How does an antibody grip a surface where charged side chains, exposed backbone and hydrophobic patches lie side by side? Each needs a different chemical partner, and a few loops must supply them all. Our target, a DUF4505 domain-containing protein from Leptospira, poses this problem to an antibody Fv.

Target sequence: MRQRRTYFYQLDGRGRLYHDFSELKDPEFLDFFIARIRKNDTGEHSEFPYLSVCNGEWNFILPATTIFIFRKLENEKLFYSPGLAVPFQPENLITFRESLAHPAPLGEYGCISIDLVLELSKQILQKNEGLFFLHNGLEFPILKNDMSIPDLI

Starting Fv: VH: EVQLVQSGAEVKKPGESLKISCKGSGYTFTDYLIGWVRQMPGKGLEWMGMIDPVNSAIRYSPSFQGQVTISADKSITTAYLQWSSLKASDTAMYYCARIMLGIDTHFVDPWGQGTLVTVSS VL: DIVMTQTPLSSPVTLGQPASISCRSSQSLLFHGDSHLLSWLQQRPGQPPRLLIYKASTRASGVPDRFSGSGAGTDFTLKISRVEAEDVGVYYCMQVLQSPLTFGGGTKVEIK

In silico complex, binder last:
Amino acid sequence: MRQRRTYFYQLDGRGRLYHDFSELKDPEFLDFFIARIRKNDTGEHSEFPYLSVCNGEWNFILPATTIFIFRKLENEKLFYSPGLAVPFQPENLITFRESLAHPAPLGEYGCISIDLVLELSKQILQKNEGLFFLHNGLEFPILKNDMSIPDLI
Amino acid sequence: EVQLVQSGAEVKKPGESLKISCKGSGYTFTDYLIGWVRQMPGKGLEWMGMIDPVNSAIRYSPSFQGQVTISADKSITTAYLQWSSLKASDTAMYYCARIMLGIDTHFVDPWGQGTLVTVSS
Amino acid sequence: DIVMTQTPLSSPVTLGQPASISCRSSQSLLFHGDSHLLSWLQQRPGQPPRLLIYKASTRASGVPDRFSGSGAGTDFTLKISRVEAEDVGVYYCMQVLQSPLTFGGGTKVEIK
């Protein structure tokens, strides 16, 4: 049996993926890597809550915020990787720290990056009953982050 | 042993549909991408596109976007290349190949044996 | 798209003599960790392509040590130190840095 190759990654709050302090920017690699993220159930390196398993390699990941971070909204899809997206669900937006969060893979919530939320803020309306997201002529309440969404740090 | 085994040679007429296959064995199919390459008679190699079998995400070469459909069925470790309406200019050898993407290494290995497609009136 | 330019188009070589094939890319193939994502493929007559060299200079498993790759940035070379009869075929460079993946035009190596 070949020895398993093991690597360690950091994911910052803006969605940038680092190995050895060098940011990984290649879209094909990012899509490949991110598509294979799962919760760390290996029993090894428990300080890393997630890993990506690809090419027989275990790639442990420590996120600064959430493991999926949305950086682009295009054609009714929120992108958490250059080529990976989920359908945009404005009815399920919640507040999260200085930003918003949205349903993501693995049954989790993903943070909307600060750069993206600045763009989306143009569609945020403040009313007496709270914040609303204006989308396609409809208003969707932005719910407050409740206790059922863990503060992932 | 890691292998990609392709379906057999095809002789077709213009306008007919065709789906050829590439079955992977000897490795974890969902750990790698699968790419397709065309080689027209007497010509070099042309990249057609690739698929991630984990989520069926596809990246076509611009020259082939809309000309073919790439797909995969991970339950039977098989990738496919298909045409809805063949042209005589589709006459070529078609290869599938496995793509490794790593942190500091990318390569394409192994290659399938090829599927010869002949389209003639 | 990254354009790959290969020279020469044909390389007739006397048995036992060296062969050298050049590949130039339209942009740097430098990748993370100082790797250059350039592969060399061999296609013997009637056979599928075979990986010879990856990361510009690393031989694939089972490839004889008479094959060596070198280069960086945009300029790469494949050398065969002593050509044997089984080395007849077409050699391609291939960039695997970004989609779409692209190939050089090929170099036919043949025995004169």
């Amino acid at each position: 049996m070949r020895q398993r190759r093991t690597y360690f990654y950091q994911l910052d709050g803006r969605g940038r993926l680092y190995h050895d302090f060098s940011e990984l920017k290649d879209p094909e690699f990012l899509d490949f890597f991110i598509a294979r993220i799962r919760k760390n159930d290996t029993g090894e390196h428990s300080e890393f809550p997630y890993l990506s398993v690809c090419n027989g390699e275990w790639n442990f990941i420590l996120p600064a915020t959430t493991i999926f971070i949305f950086r682009k909204l295009e054609n009714e899809k929120l992108f958490y990787s250059p080529g990976l997206a989920v359908p945009f669900q404005p009815e399920n937006l919640i507040t999260f720290r200085e930003s918003l969060a949205h349903p993501a893979p693995l049954g989790e919530y993903g943070c909307i990056s600060i750069d993206l939320v600045l763009e989306l803020s143009k569609q945020i309306l403040q009313k007496n009953e709270g914040l609303f997201f204006l989308h396609n002529g409809l208003e969707f309440p932005i719910l407050k982050n409740d206790m059922s969404i863990p503060d992932l740090i | 042993e890691v292998q990609l085994v392709q379906s057999g040679a095809e002789v077709k007429k213009p306008g007919e549909s065709l789906k050829i296959s590439c079955k992977g064995s000897g490795y974890t199919f969902t750990d790698y991408l699968i790419g397709w390459v065309r080689q027209m008679p007497g010509k070099g190699l042309e990249w057609m596109g690739m698929i991630d079998p984990v989520n069926s995400a596809i990246r076509y070469s611009p020259s082939f976007q809309g000309q073919v459909t790439i797909s995969a069925d991970k339950s039977i470790t098989t990738a496919y290349l298909q045409w809805s309406s063949l042209k005589a200019s589709d006459t070529a050898m078609y290869y599938c190949a496995r793509i490794m993407l790593g942190i500091d290494t990318h390569f394409v290995d192994p290659w399938g044996q090829g599927t010869l497609v002949t389209v003639s009136s | 798209d990254i354009v790959m330019t290969q020279t020469p188009l044909s390389s007739p070589v006397t048995l036992g003599q060296p062969a050298s094939i050049s590949c130039r890319s339209s942009q740097s193939l430098l990748f993370h960790g100082d790797s250059h994502l350039l592969s060399w493929l061999q296609q013997r007559p009637g056979q599928p392509p075979r990986l010879l060299i990856y990361k510009a200079s690393t031989r694939a498993s089972g490839v004889p040590d008479r094959f060596s790759g070198s280069g960086a940035g945009t300029d790469f070379t494949l050398k065969i130190s002593r050509v044997e009869a089984e080395d007849v075929g077409v050699y391609y460079c291939m960039q695997v840095l970004q989609s779409p993946l692209t190939f050089g035009g090929g170099t036919k190596v043949e025995i004169k």

All structures and binding changes here come from a model's assessment of each variant's predicted interface, not from measurement. The prefixes H: and L: mark the binder's heavy and light chains, and unprefixed residues belong to the target. Numbering is sequential along each chain.

## Design 1: H:31

The substitution is D to E at position H:31, in CDR-H1, where aspartate hydrogen-bonds to the backbone of G56.

This design far outperforms the start in silico and becomes the current lead. Glutamate keeps that bond, forms a salt bridge with R4, lies against V53 and C54, and makes a backbone-to-backbone hydrogen bond with N55. Neighboring H:Y32 also gains a bond to the G56 backbone. One extra methylene probably gives the acid the reach it needs.

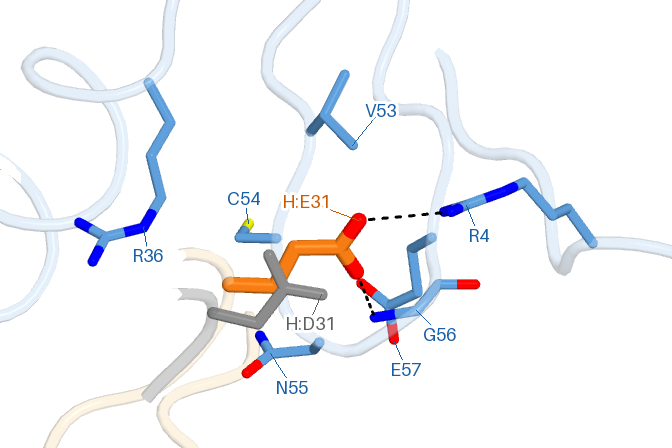
D to E at position H:31, with the old side chain gray, the new one orange and target residues, including R4 and G56, blue. Here and below, any dashes link polar atoms that lie close in one sampled model; the text goes by what most predictions agree on, which may be fewer bonds.

## Design 2: H:59 and H:102

R to Y at position H:59 accompanies G to E at position H:102. The CDR-H2 arginine forms salt bridges with E28 and D31, while the CDR-H3 glycine grazes F29 and N55.

The result is expected to be a much weaker binder than the current lead. No reliable bound arrangement emerges, so contacts cannot explain it. Lost charge pairing and a crowded loop are both plausible.

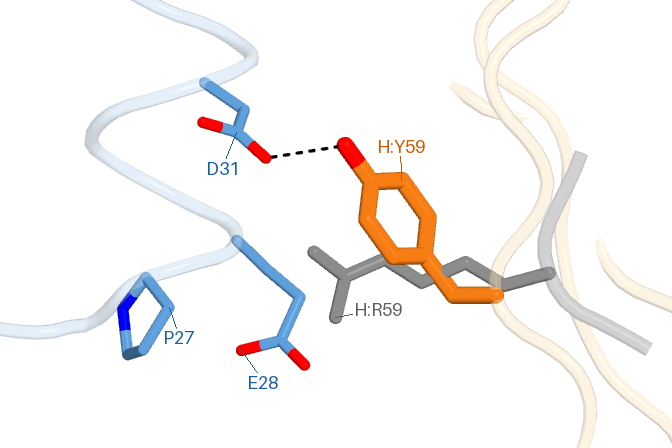
R to Y at position H:59, with target P27, E28 and D31.

## Design 3: H:55

Next comes N to F at position H:55, where the CDR-H2 asparagine only brushes A35 and L84.

In silico, it underperforms the current lead. The ring settles against both residues, but H:R59 loses its salt bridge to D31 and L:S99 its backbone hydrogen bond to E28. The added bulk may disturb polar contacts worth more than the new packing.

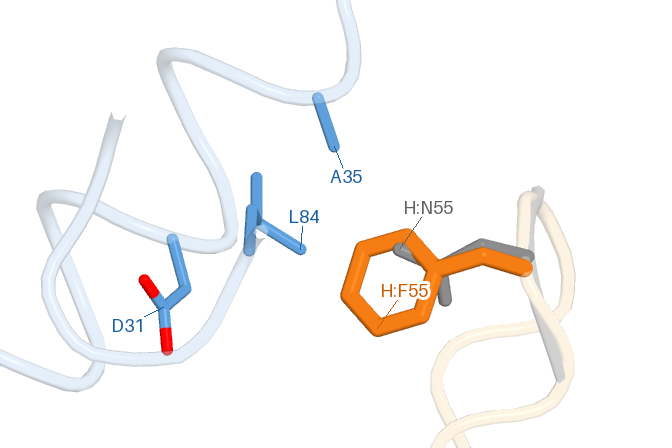
N to F at position H:55, with target A35 and L84.

## Design 4: H:100 and L:32

Here M to L at position H:100 joins H to T at position L:32. The CDR-H3 methionine rests against N55; the CDR-L1 histidine hydrogen-bonds to S22 and contacts L24.

A weaker binder than the current lead is expected. Leucine still meets N55, whereas threonine holds no stable target contact. That points toward the shorter light-chain residue, although neither substitution is tested alone.

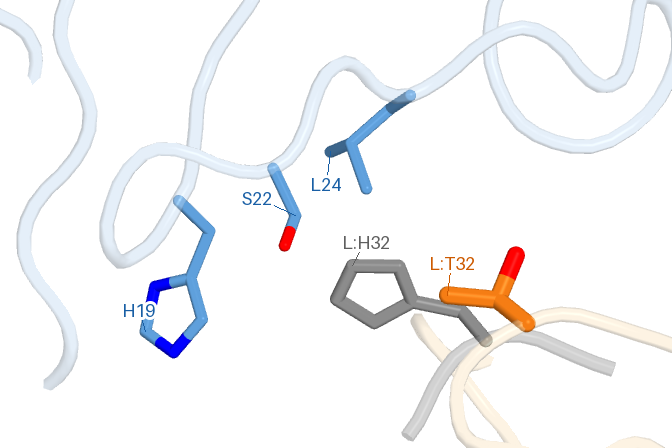
H to T at position L:32, with target H19, S22 and L24.

## Design 5: H:102

G to Y at position H:102 replaces the glycine that skims F29 and N55.

This design underperforms the current lead in silico. Tyrosine packs against N55, but H:M100 loses its own contact there and L:H32 leaves L24. A large side chain here may displace its neighbors or restrict the loop's shape.

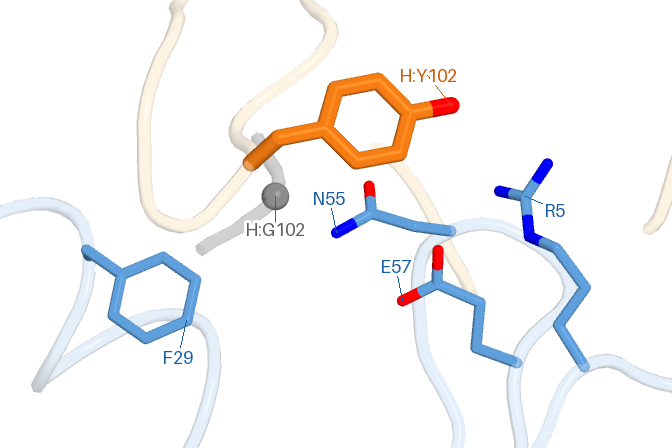
G to Y at position H:102, with target F29 and N55.

## Design 6: H:31 and H:101

E to W at position H:31 is paired with L to H at position H:101. Glutamate engages R4 and the stretch from V53 to G56; the CDR-H3 leucine contacts F32 and bonds to N55 through its backbone.

The pair is expected to bind more weakly than the current lead. Histidine preserves leucine's contacts and adds E28. Tryptophan touches V53 and G56, but the R4 salt bridge and the hydrogen bonds to G56 disappear, which may be the main cost.

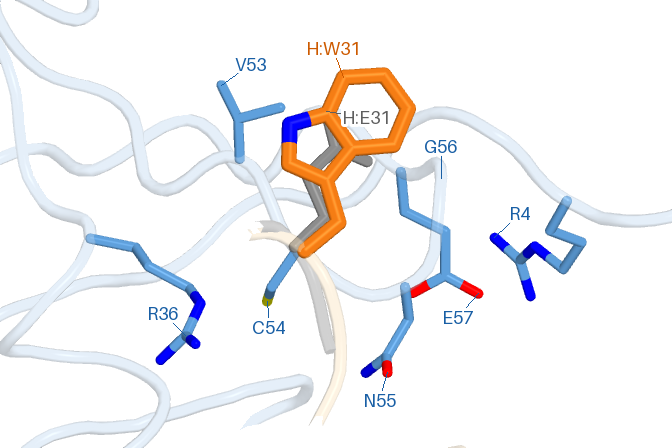
E to W at position H:31, with target R4, V53 and G56.

## Design 7: H:54 and L:32

Consider V to F at position H:54 with H to Y at position L:32. The CDR-H2 valine leans on R36, and the histidine meets S22 and L24.

Together they underperform the current lead in silico. Phenylalanine adds contact with A35, while tyrosine keeps only L24. The H:R59 bridge to D31 and an L:S99 hydrogen bond to E28 also go. Larger rings again seem to cost polar contacts, though their separate effects are unknown.

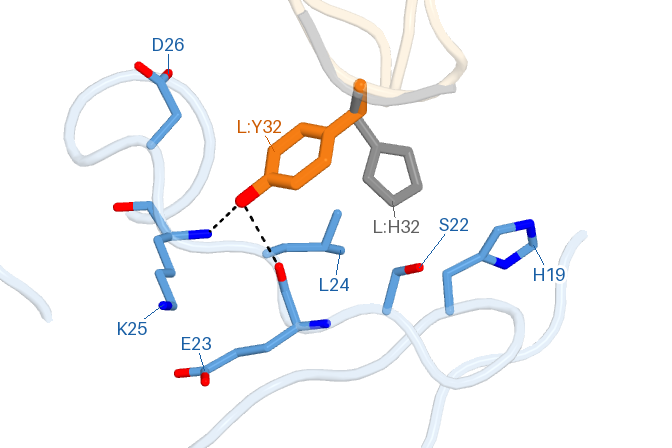
H to Y at position L:32, with target S22 and L24.

## Design 8: H:31 and H:55

This design combines E to F at position H:31 with N to V at position H:55. Glutamate pairs with R4 and bonds to G56; asparagine lightly touches A35 and L84.

Predicted binding falls far below that of the current lead. Phenylalanine lies along V53, C54 and N55 without any of glutamate's polar bonds, and H:Y32 loses its bond to G56. Valine meets L84, and H:I103 gains Y7 and F29, but this packing apparently cannot compensate.

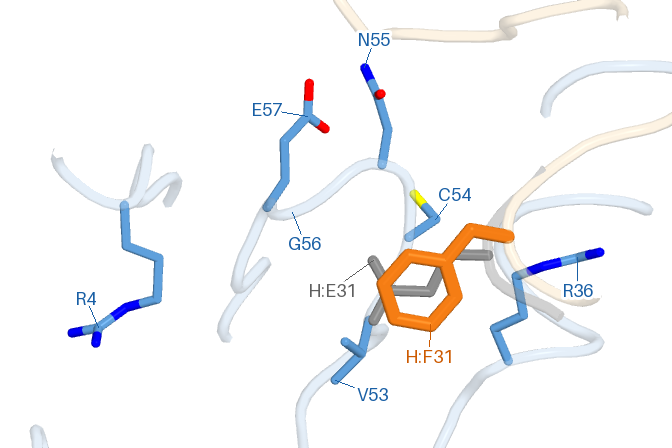
E to F at position H:31, with target R4, V53, C54 and N55.

## Design 9: H:103

I to V at position H:103 trims a CDR-H3 side chain seated against Y9, H19 and L24.

The design is expected to be a stronger binder and takes over as the current lead. Valine keeps the same partners, so the contacts do not explain the gain. Perhaps the smaller branched side chain fits with less strain.

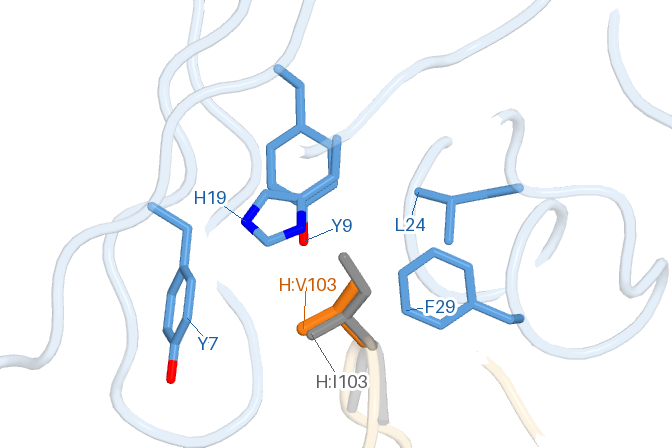
I to V at position H:103, with target Y9, H19 and L24.

## Design 10: H:100 and L:101

M to A at position H:100 comes with L to Y at position L:101. Methionine touches N55, while the CDR-L3 leucine has no consistent target partner.

The combination outperforms the current lead in silico, and both substitutions carry forward. Alanine still contacts N55, and tyrosine hydrogen-bonds to E28. Meanwhile, H:V103 reaches F29, and H:D104 packs against and hydrogen-bonds to Y7. The new hydroxyl, a resettled CDR-H3, or both could be responsible.

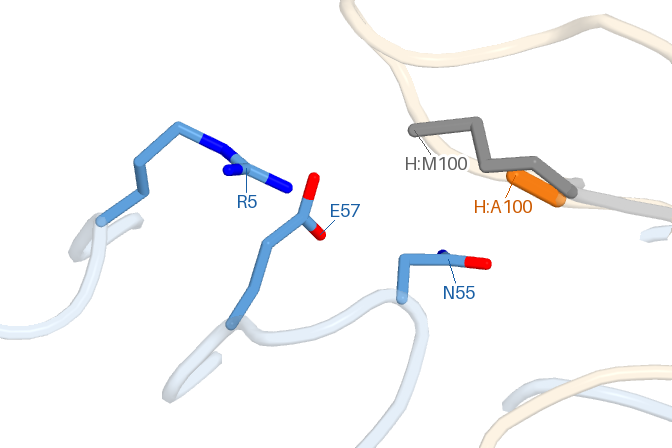
M to A at position H:100, with target R5, N55 and E57.

## Design 11: H:31 and L:31

The substitutions are E to K at position H:31 and F to W at position L:31. Glutamate pairs with R4, and the CDR-L1 phenylalanine covers L24 and F29.

Against the current lead, this design underperforms in silico. Tryptophan retains both contacts, but lysine puts a positive charge beside R4 and lacks the G56 bond. H:V103 also loses F29, and L:Y101 its bond to E28. Charge repulsion is a likely contributor.

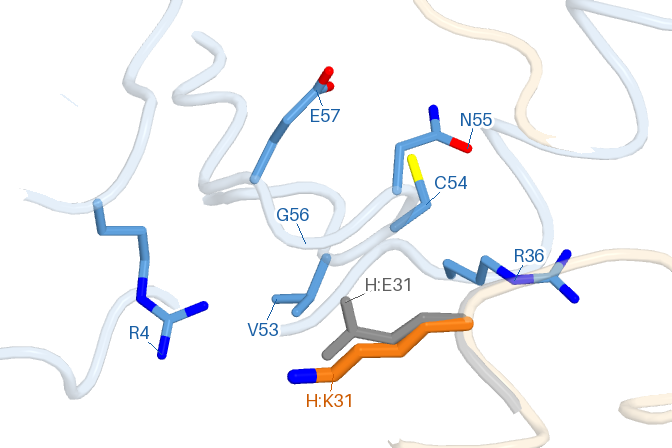
E to K at position H:31, with target R4, V53 and C54.

## Design 12: H:31

E to I at position H:31 changes only the glutamate that spans R4 and the V53 to G56 segment.

We expect a far weaker binder than the current lead. Isoleucine touches just V53. Hydrogen bonds from H:Y32 to G56, H:L101 to N55 and H:T105 to E57 vanish too, suggesting that glutamate helps position both CDR-H1 and CDR-H3.

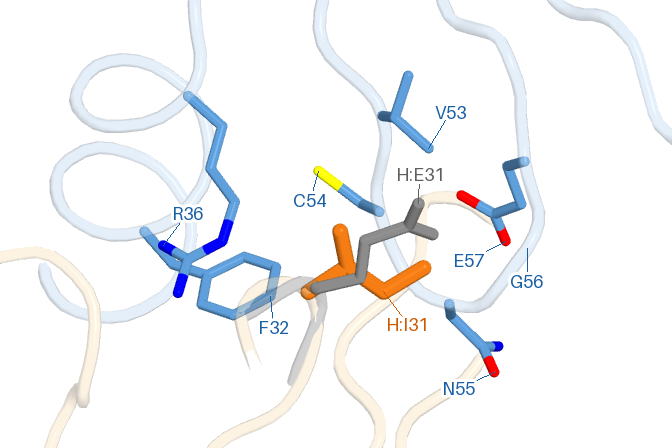
E to I at position H:31, with target V53, N55, G56 and E57.

## Design 13: H:100

A to Q at position H:100 lengthens the small side chain beside N55.

Predicted binding is about level with the current lead, which keeps its alanine. Glutamine also contacts N55, and H:L101 picks up F29. The position appears tolerant, so small size alone is unlikely to explain design 10.

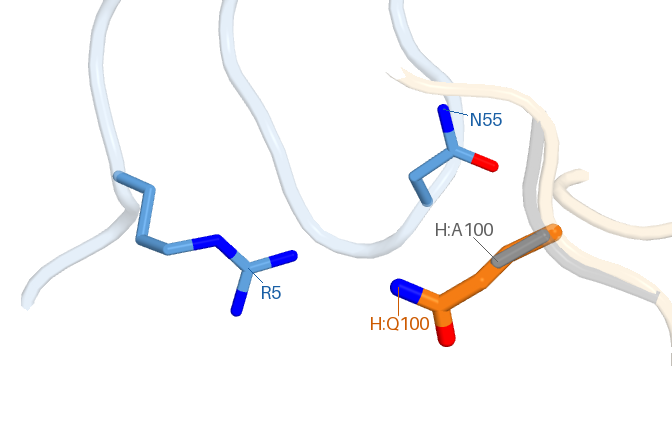
A to Q at position H:100, with target R5 and N55.

## Design 14: H:105

T to Q at position H:105 replaces a CDR-H3 threonine that hydrogen-bonds to E57.

The design roughly matches the current lead in silico and is not carried forward. Glutamine instead packs against and hydrogen-bonds to R5, while the L:G33 backbone gains a bond to S22. Exchanging polar partners seems to be an even trade.

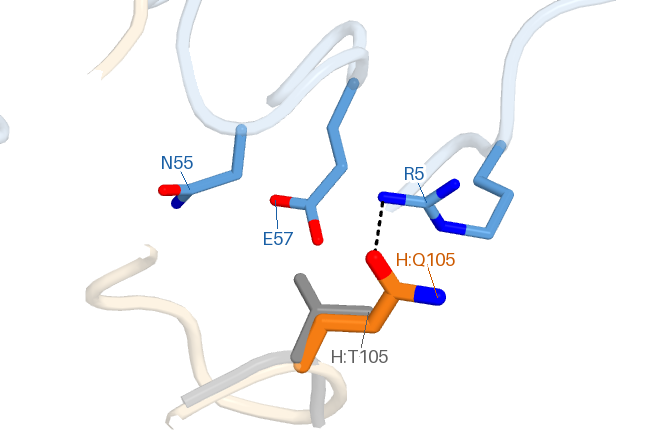
T to Q at position H:105, with target R5 and E57.

## What the target asks of a binder

Design 10 is the best overall and is expected to be a far stronger binder than the start. It carries H:E31, H:A100, H:V103 and L:Y101.

Its sequence: VH: EVQLVQSGAEVKKPGESLKISCKGSGYTFTEYLIGWVRQMPGKGLEWMGMIDPVNSAIRYSPSFQGQVTISADKSITTAYLQWSSLKASDTAMYYCARIALGVDTHFVDPWGQGTLVTVSS VL: DIVMTQTPLSSPVTLGQPASISCRSSQSLLFHGDSHLLSWLQQRPGQPPRLLIYKASTRASGVPDRFSGSGAGTDFTLKISRVEAEDVGVYYCMQVLQSPYTFGGGTKVEIK

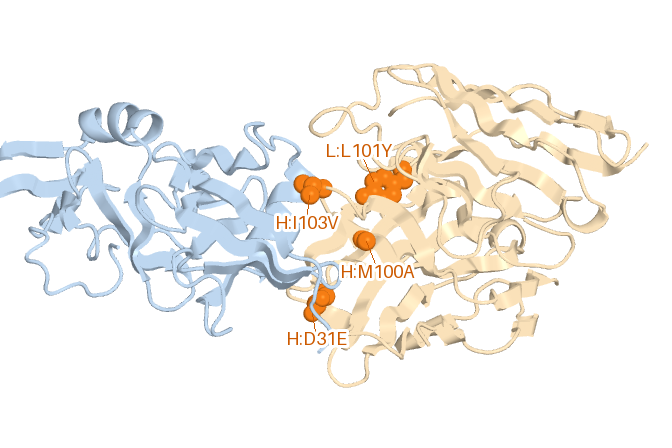
The final complex, with the target pale blue, the binder pale orange and side chains that differ from the start as orange spheres.

The predictions most clearly favor glutamate at H:31, an acid long enough to pair with R4 while bonding to the G56 backbone. They prefer compact valine to isoleucine at H:103, among Y7, Y9, H19, L24 and F29. With less certainty, because the evidence comes from paired substitutions, they favor arginine at H:59 near E28 and D31, histidine at L:32 near S22, and tyrosine at L:101 to bond with E28.

The modelled interface also rests on H:D52 pairing with R36 and on leucines H:33 and H:101 against F32. Positions H:100 and H:105 each tolerate glutamine. The predictions disfavor hydrophobic or positive residues at H:31, bulky replacements for H:G102, and added rings, as at H:55, that gain packing at the expense of salt bridges and hydrogen bonds.